Student: The target is a peroxiredoxin from Pseudomonadota.

Target sequence: MSNITKVLTTGKTRTTGTIGNNGAIFAGAHDGKLDIHLTAPGNPAIAEYNFGAVEAHPTAEQLFAGAWSACYSGAVGIVAKQMKVALPADTAVEIEVDLGMGGSDYYIQARITLTARGIDPEVADAIAHGADAICPYSKAVKGNIDVVLTTVTA

Starting minibinder: MDSDDIEFLIDMAKANLAVLKAFLEEARKNGGKGILSEEQLENMIKIVEEIMEELEEKLKKKSSSS

Tutor: All structures and outcomes here are computed predictions, with no measured affinities behind them.

Student: What happens with Asn16 to Ala in the binder's first helix and Val48 to Leu in its second?

Tutor: The candidate is a better predicted binder and becomes the parent, the design that further substitutions build on. Val48 only grazes the target's Pro136 and Ala140, whereas the longer leucine rests against both. Ala16 keeps asparagine's contact with the target's Tyr137. Fuller nonpolar packing at 48 is a plausible reason, though neither substitution appears alone.

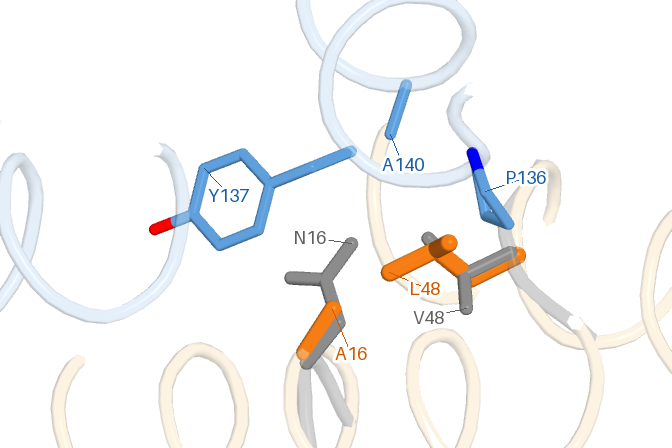
Val48 to Leu and Asn16 to Ala near Pro136, Tyr137 and Ala140, with old side chains gray, new ones orange and target residues blue. Each close-up shows one of several predicted models, with close polar atoms joined by dashes; some don't hold up in repeat predictions, and the text doesn't count them.

Student: How about Phe8 to Asp in the first helix, with Met44 to Leu and Leu48 to Val in the second?

Tutor: That makes a far poorer predicted binder, with no reliable placement on the target. In the parent, Phe8 lies against the target's Asn22 and Gly74, and Met44 against its Phe64, Ala140 and Val141. Trading a ring for a charge could be costly, as could branching at 44. The starting design tolerates Val48, so that alone is an unlikely cause.

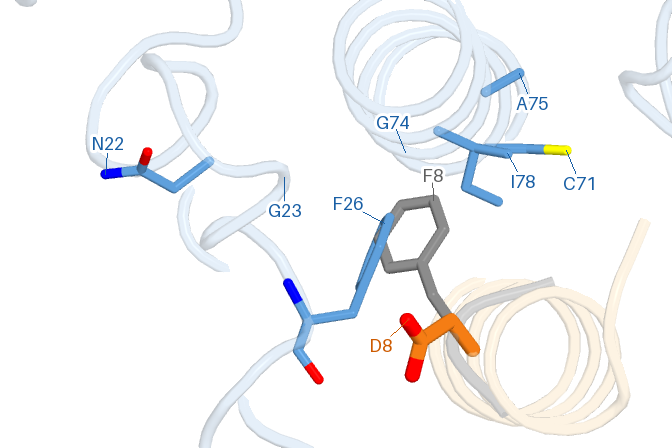
Phe8 to Asp near the target's Asn22, Phe26 and Gly74.

Student: And Ile35 to Lys, in the loop between the helices?

Tutor: Again, a far poorer predicted binder, whose position is uncertain. Ile35 sits against the target's Ala60 and Phe64, a nonpolar patch that probably accommodates a charge badly.

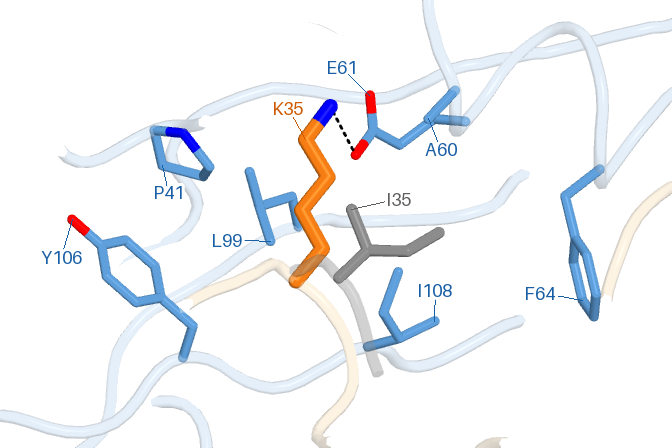
Ile35 to Lys near the target's Ala60, Glu61 and Phe64.

Student: What about Met1 to Leu at the binder's tip, plus Ile47 to Leu in the second helix?

Tutor: This pair gives a poorer predicted binder, so the parent stays. Met1 packs against the target's Ile78, while Leu1 merely brushes Ile78 and Gln82. Leu47 likewise loosens isoleucine's contact with the target's Ala140. Shape seems to matter even among hydrophobic residues.

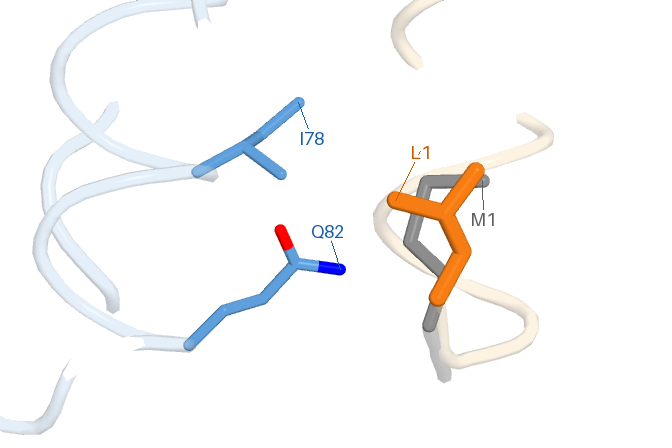
Met1 to Leu beside the target's Ile78 and Gln82.

Student: Suppose Leu17 to Ile, Ile35 to Phe and Ile51 to Val come together?

Tutor: The result is a better predicted binder, and all three carry forward. Phe35 keeps isoleucine's contacts with the target's Ala60 and Phe64 and extends to Glu61, Val97 and Ile108. Position 17, in the first helix, has no consistent target contact either way, and 51, in the second, stays against the target's Pro136 and Lys139. The ring's wider coverage is the likeliest explanation, but it isn't isolated.

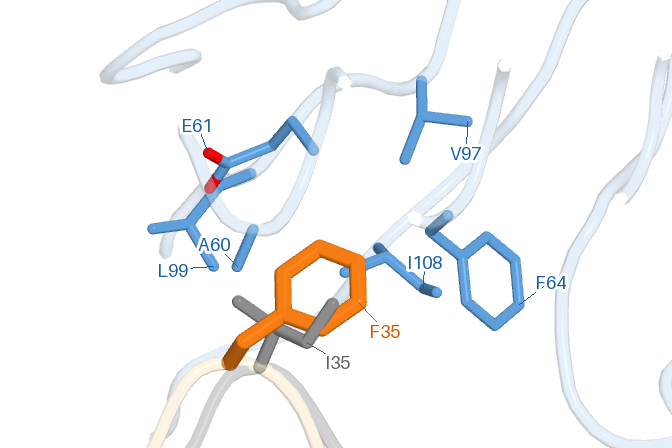
Ile35 to Phe among the target's Ala60, Glu61, Phe64, Val97 and Ile108.

Student: What do Asp2 to Asn, Leu36 to Phe and Leu48 to Val do?

Tutor: They yield a poorer predicted binder. Neutral Asn2 gives up the salt bridge to the target's Lys81, and Val48 hardly reaches its Pro136 and Ala140. In the loop, Phe36 meets the target's Phe64 and Ile108, just as leucine does. The binder's Leu9, Ile47 and Val51 also lose packing. New hydrogen bonds, from the Ala16 backbone to the target's Tyr137 and from Gln40 to its Asn144, apparently don't compensate.

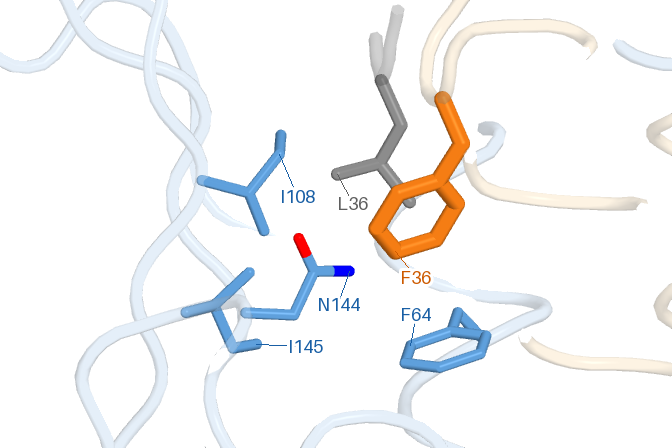
Leu36 to Phe near the target's Phe64 and Ile108.

Student: And Leu55 to Tyr, farther along the second helix?

Tutor: It is about as good a predicted binder as the parent, and isn't kept. Leu55 skims the target's Pro136. Tyrosine forms a hydrogen bond to the backbone of the target's Ile134, which the binder's Leu9 now touches too. Perhaps that bond only replaces one with water.

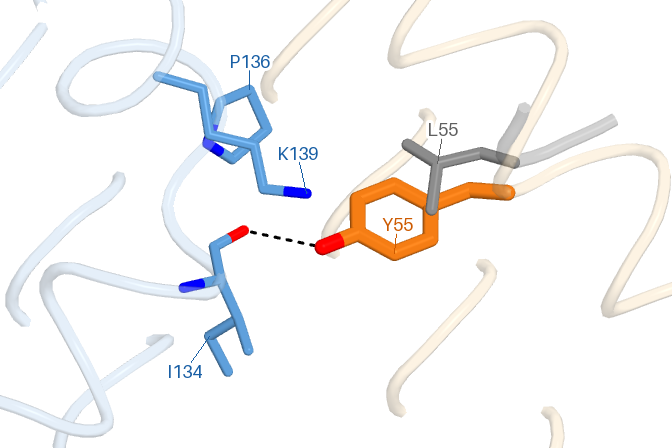
Leu55 to Tyr near the target's Ile134 and Pro136.

Student: How does Glu26 to Asp, in the first helix, fare with Leu48 to Arg?

Tutor: The candidate is a far poorer predicted binder, without a dependable pose. Glu26 has only a glancing contact with the target's Leu38. Arginine is the stronger suspect, since it puts a long, charged side chain where leucine meets the target's nonpolar Pro136 and Ala140.

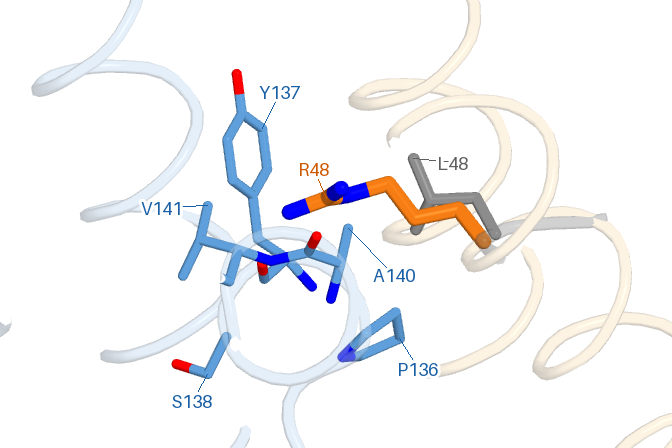
Leu48 to Arg, laid onto the parent's pose, near the target's Pro136 and Ala140.

Student: What about Leu9 to Tyr in the first helix, with Leu36 to Ile?

Tutor: A far poorer predicted binder results, and its docking is unresolved. Leu9 spans the target's Ile78 and Pro136, where tyrosine may be too bulky. Isoleucine branches closer to the backbone than Leu36 and may fit the target's Phe64 and Ile108 less well. Either could be responsible.

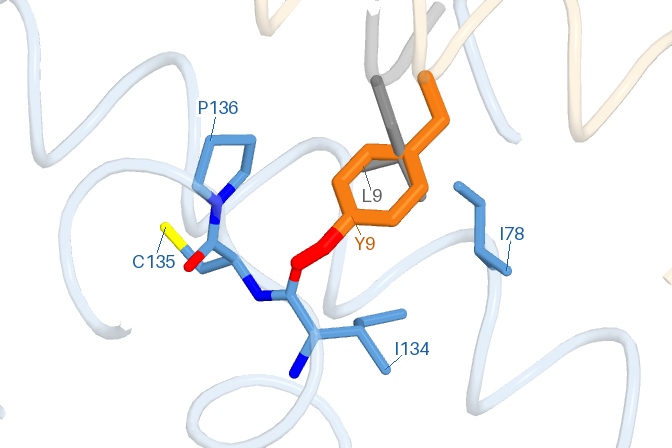
Leu9 to Tyr near the target's Ile78, Ile134 and Pro136.

Student: And Ala13 to Pro with Leu48 to Phe?

Tutor: This too is a far poorer predicted binder, with no trustworthy pose. Ala13 and Leu48 both contact the target's Pro136 in the parent. Proline lacks the backbone hydrogen that the first helix needs, and a ring at 48 may crowd the space leucine fills.

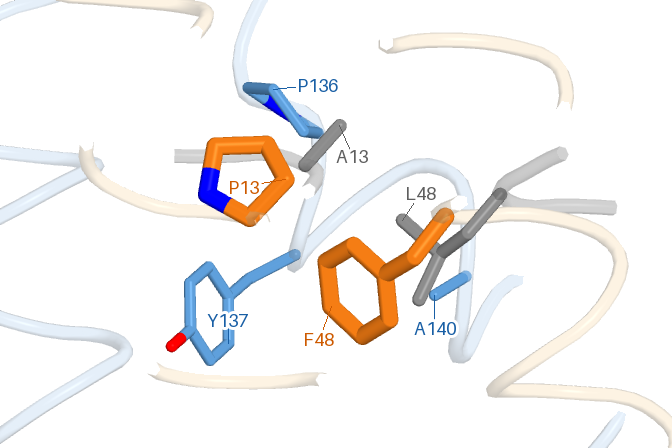
Leu48 to Phe and Ala13 to Pro near the target's Pro136, Tyr137 and Ala140.

Student: What if it's Ala13 to Ile, with Glu26 to Gln?

Tutor: That gives a poorer predicted binder. Ile13 still meets the target's Pro136, but the binder's Val51 loses hold of it, so the added bulk may push the partners apart. Gln26 grazes the target's Leu38, as glutamate does, and also its Ile36. The binder's Ala18 and Val19 pick up the target's Gly32 and Leu34, seemingly without making up the difference.

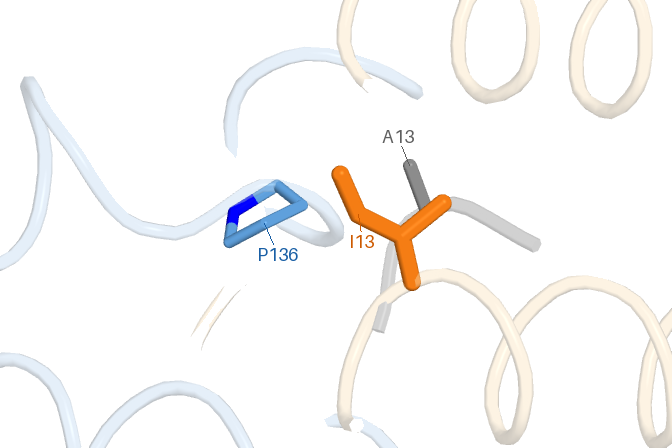
Ala13 to Ile beside the target's Pro136.

Student: How about Leu20 to Asn in the first helix, with Ile47 to Phe?

Tutor: Together they make a far poorer predicted binder that finds no settled position. Leu20 lies against the target's Phe64, where a polar amide would likely lose its water without gaining a partner. Phenylalanine may also be too large for Ile47's place against the target's Ala140.

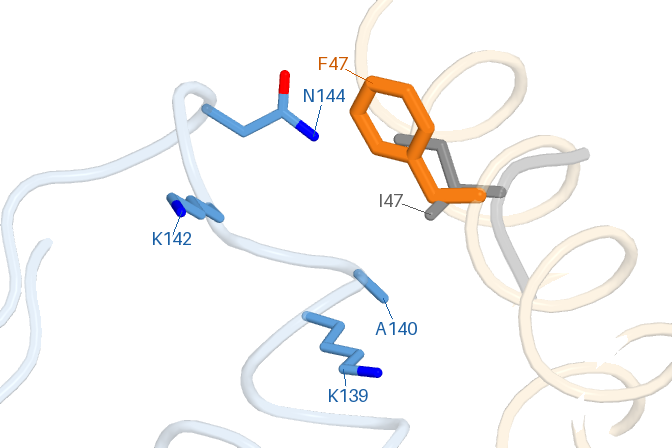
Ile47 to Phe near the target's Lys139 and Ala140.

Student: What does Phe35 to Tyr do by itself?

Tutor: It leaves a poorer predicted binder. Tyr35 keeps the target's Ala60 and Glu61 and reaches Leu99, but loses Phe64, Val97 and Ile108. The added hydroxyl probably keeps the ring from settling into that hydrophobic patch.

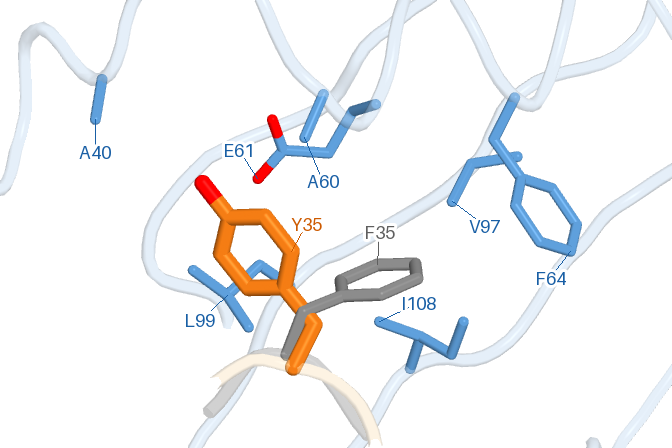
Phe35 to Tyr among the target's Ala60, Glu61, Phe64 and Leu99.

Student: And Asp5 to Ile, in the first helix?

Tutor: That is a far poorer predicted binder, with no credible placement. Asp5 packs against the target's Ile78 and forms a salt bridge with its Lys81. Isoleucine could offer packing but no charge, which suggests that the ion pair matters.

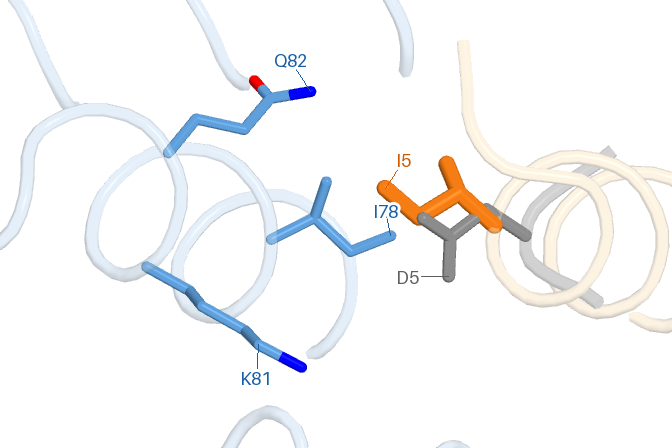
Asp5 to Ile near the target's Ile78 and Lys81.

Student: What comes of Met1 to Leu, Leu9 to Phe and Phe23 to Trp?

Tutor: A far poorer predicted binder, again with an uncertain pose. Phe23, in the first helix, nestles among the target's Leu38, Ala60, Leu63 and Phe64, and Leu9 between its Ile78 and Pro136. Larger rings may overfill either site, and Leu1 has already shown looser contact with Ile78. Their effects can't be separated.

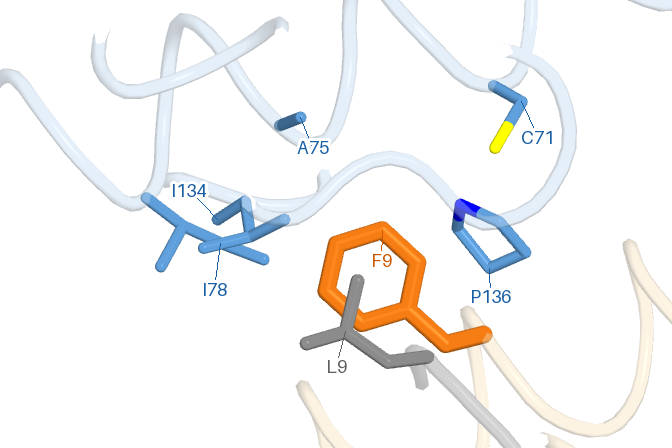
Leu9 to Phe near the target's Ile78, Ile134 and Pro136.

Student: How does Phe35 to Lys fare?

Tutor: It is a far poorer predicted binder. Lys35 forms a salt bridge with the target's Glu61 and touches Leu99, but abandons Ala60, Phe64, Val97 and Ile108. The binder's Leu36 also loses Phe64, while its Phe8 and Met12 gain the target's Phe26. An ion pair here appears to be worth less than the nonpolar packing it displaces.

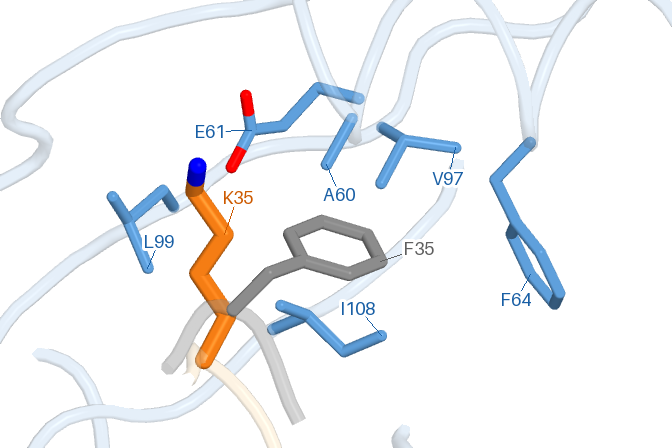
Phe35 to Lys near the target's Glu61, Phe64 and Leu99.

Student: And Leu36 to Trp?

Tutor: This candidate is a far better predicted binder and becomes the parent. Trp36 keeps leucine's contacts with the target's Phe64 and Ile108, adds Ala60 and Val97, and forms a hydrogen bond to Glu61. The pose shifts, with the binder's Phe35 releasing Glu61, Phe64 and Val97. Hydrogen bonds also appear from the Ala16 backbone to the target's Tyr137 and from Gln40 to its Asn144 backbone. Tryptophan likely suits this spot because it covers the hydrophobic patch while its ring NH can satisfy the neighboring acid.

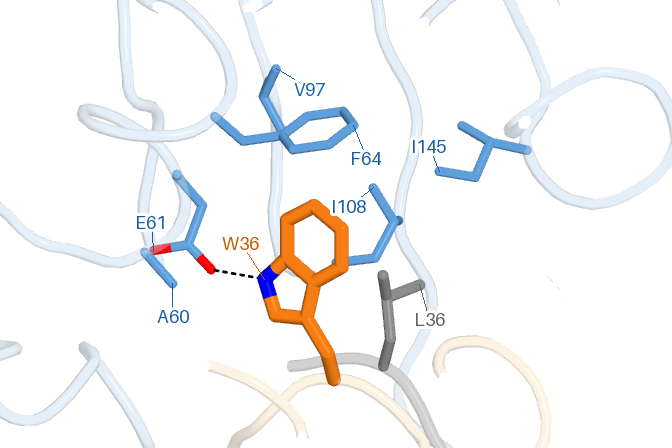
Leu36 to Trp among the target's Ala60, Glu61, Phe64, Val97 and Ile108.

Student: What about Asp5 to Ala, with Gln40 to Asn in the second helix?

Tutor: The pair produces a far poorer predicted binder. Ala5 still touches the target's Ile78 but cannot pair with Lys81, and the shorter Asn40 loses the bond to its Asn144 backbone. The binder shifts, its Phe8 and Phe35 finding new contacts while Leu9, Val19 and Phe35 lose old ones. Both missing polar links may contribute, and the earlier Asp5 to Ile result supports a role for the charge.

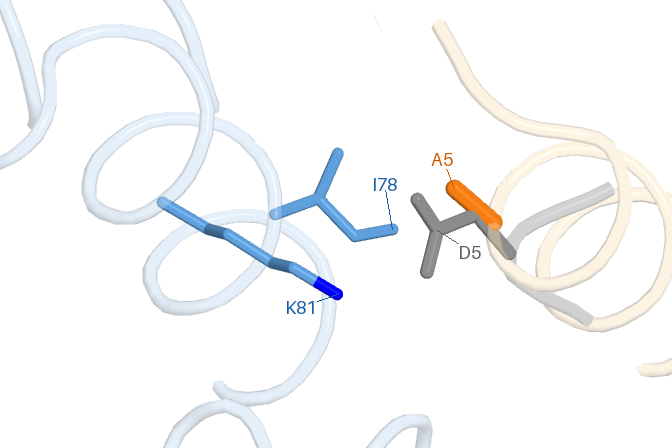
Asp5 to Ala near the target's Ile78 and Lys81.

Student: And Phe8 to Pro, Leu48 to Asp and Val51 to Gly?

Tutor: They give a far poorer predicted binder with no reliable pose. In the parent, Phe8 covers the target's Gly74, Leu48 its Pro136 and Ala140, and Val51 its Pro136 and Lys139. Proline and glycine tend to destabilize helices, and aspartate brings charge to a nonpolar surface, so all three are suspects.

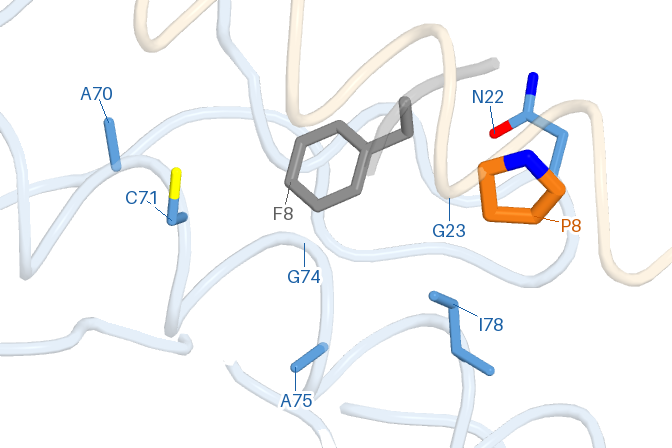
Phe8 to Pro near the target's Cys71, Gly74 and Ile78.

Student: Which design comes out best overall?

Tutor: The Trp36 candidate, a far better predicted binder than the start, with a confidently modelled interface. It also carries Ala16, Ile17, Phe35, Leu48 and Val51.

Its sequence: MDSDDIEFLIDMAKAAIAVLKAFLEEARKNGGKGFWSEEQLENMIKILEEVMEELEEKLKKKSSSS

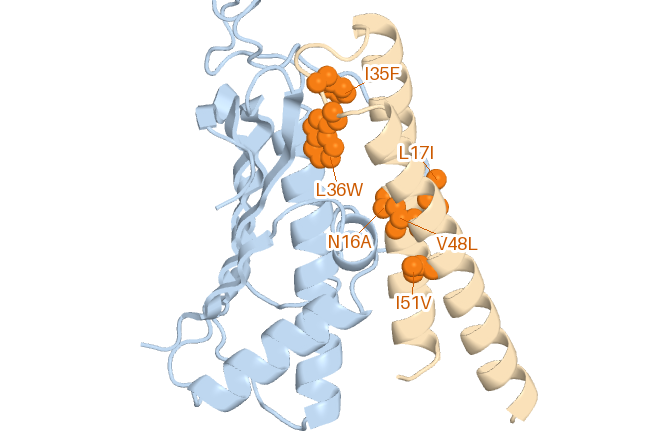
The whole final complex, target pale blue and binder pale orange, with side chains that differ from the start as orange spheres.

Student: So what does this target want from a binder?

Tutor: The predictions favor broad hydrophobic coverage around the target's Phe64, supplied by the binder's Leu20, Phe23 and especially Trp36, which also bonds to Glu61. Phe35 sits alongside; before Trp36 arrives, both tyrosine and lysine fare worse there.

Around the target's Pro136 and Ala140, they favor small or medium nonpolar side chains: the binder's Leu9, Ala13, Met44, Ile47, Leu48 and Val51. That evidence comes from combined substitutions, so individual preferences are less certain.

They also favor keeping the binder's Asp5, and probably Asp2, opposite the target's Lys81, with Phe8 over its Gly74 and Gln40 reaching its Asn144 backbone. They argue against charges on the nonpolar patches, larger rings at binder positions 9, 23, 47 and 48, proline or glycine within the helices, and polar bonds gained at the expense of packing.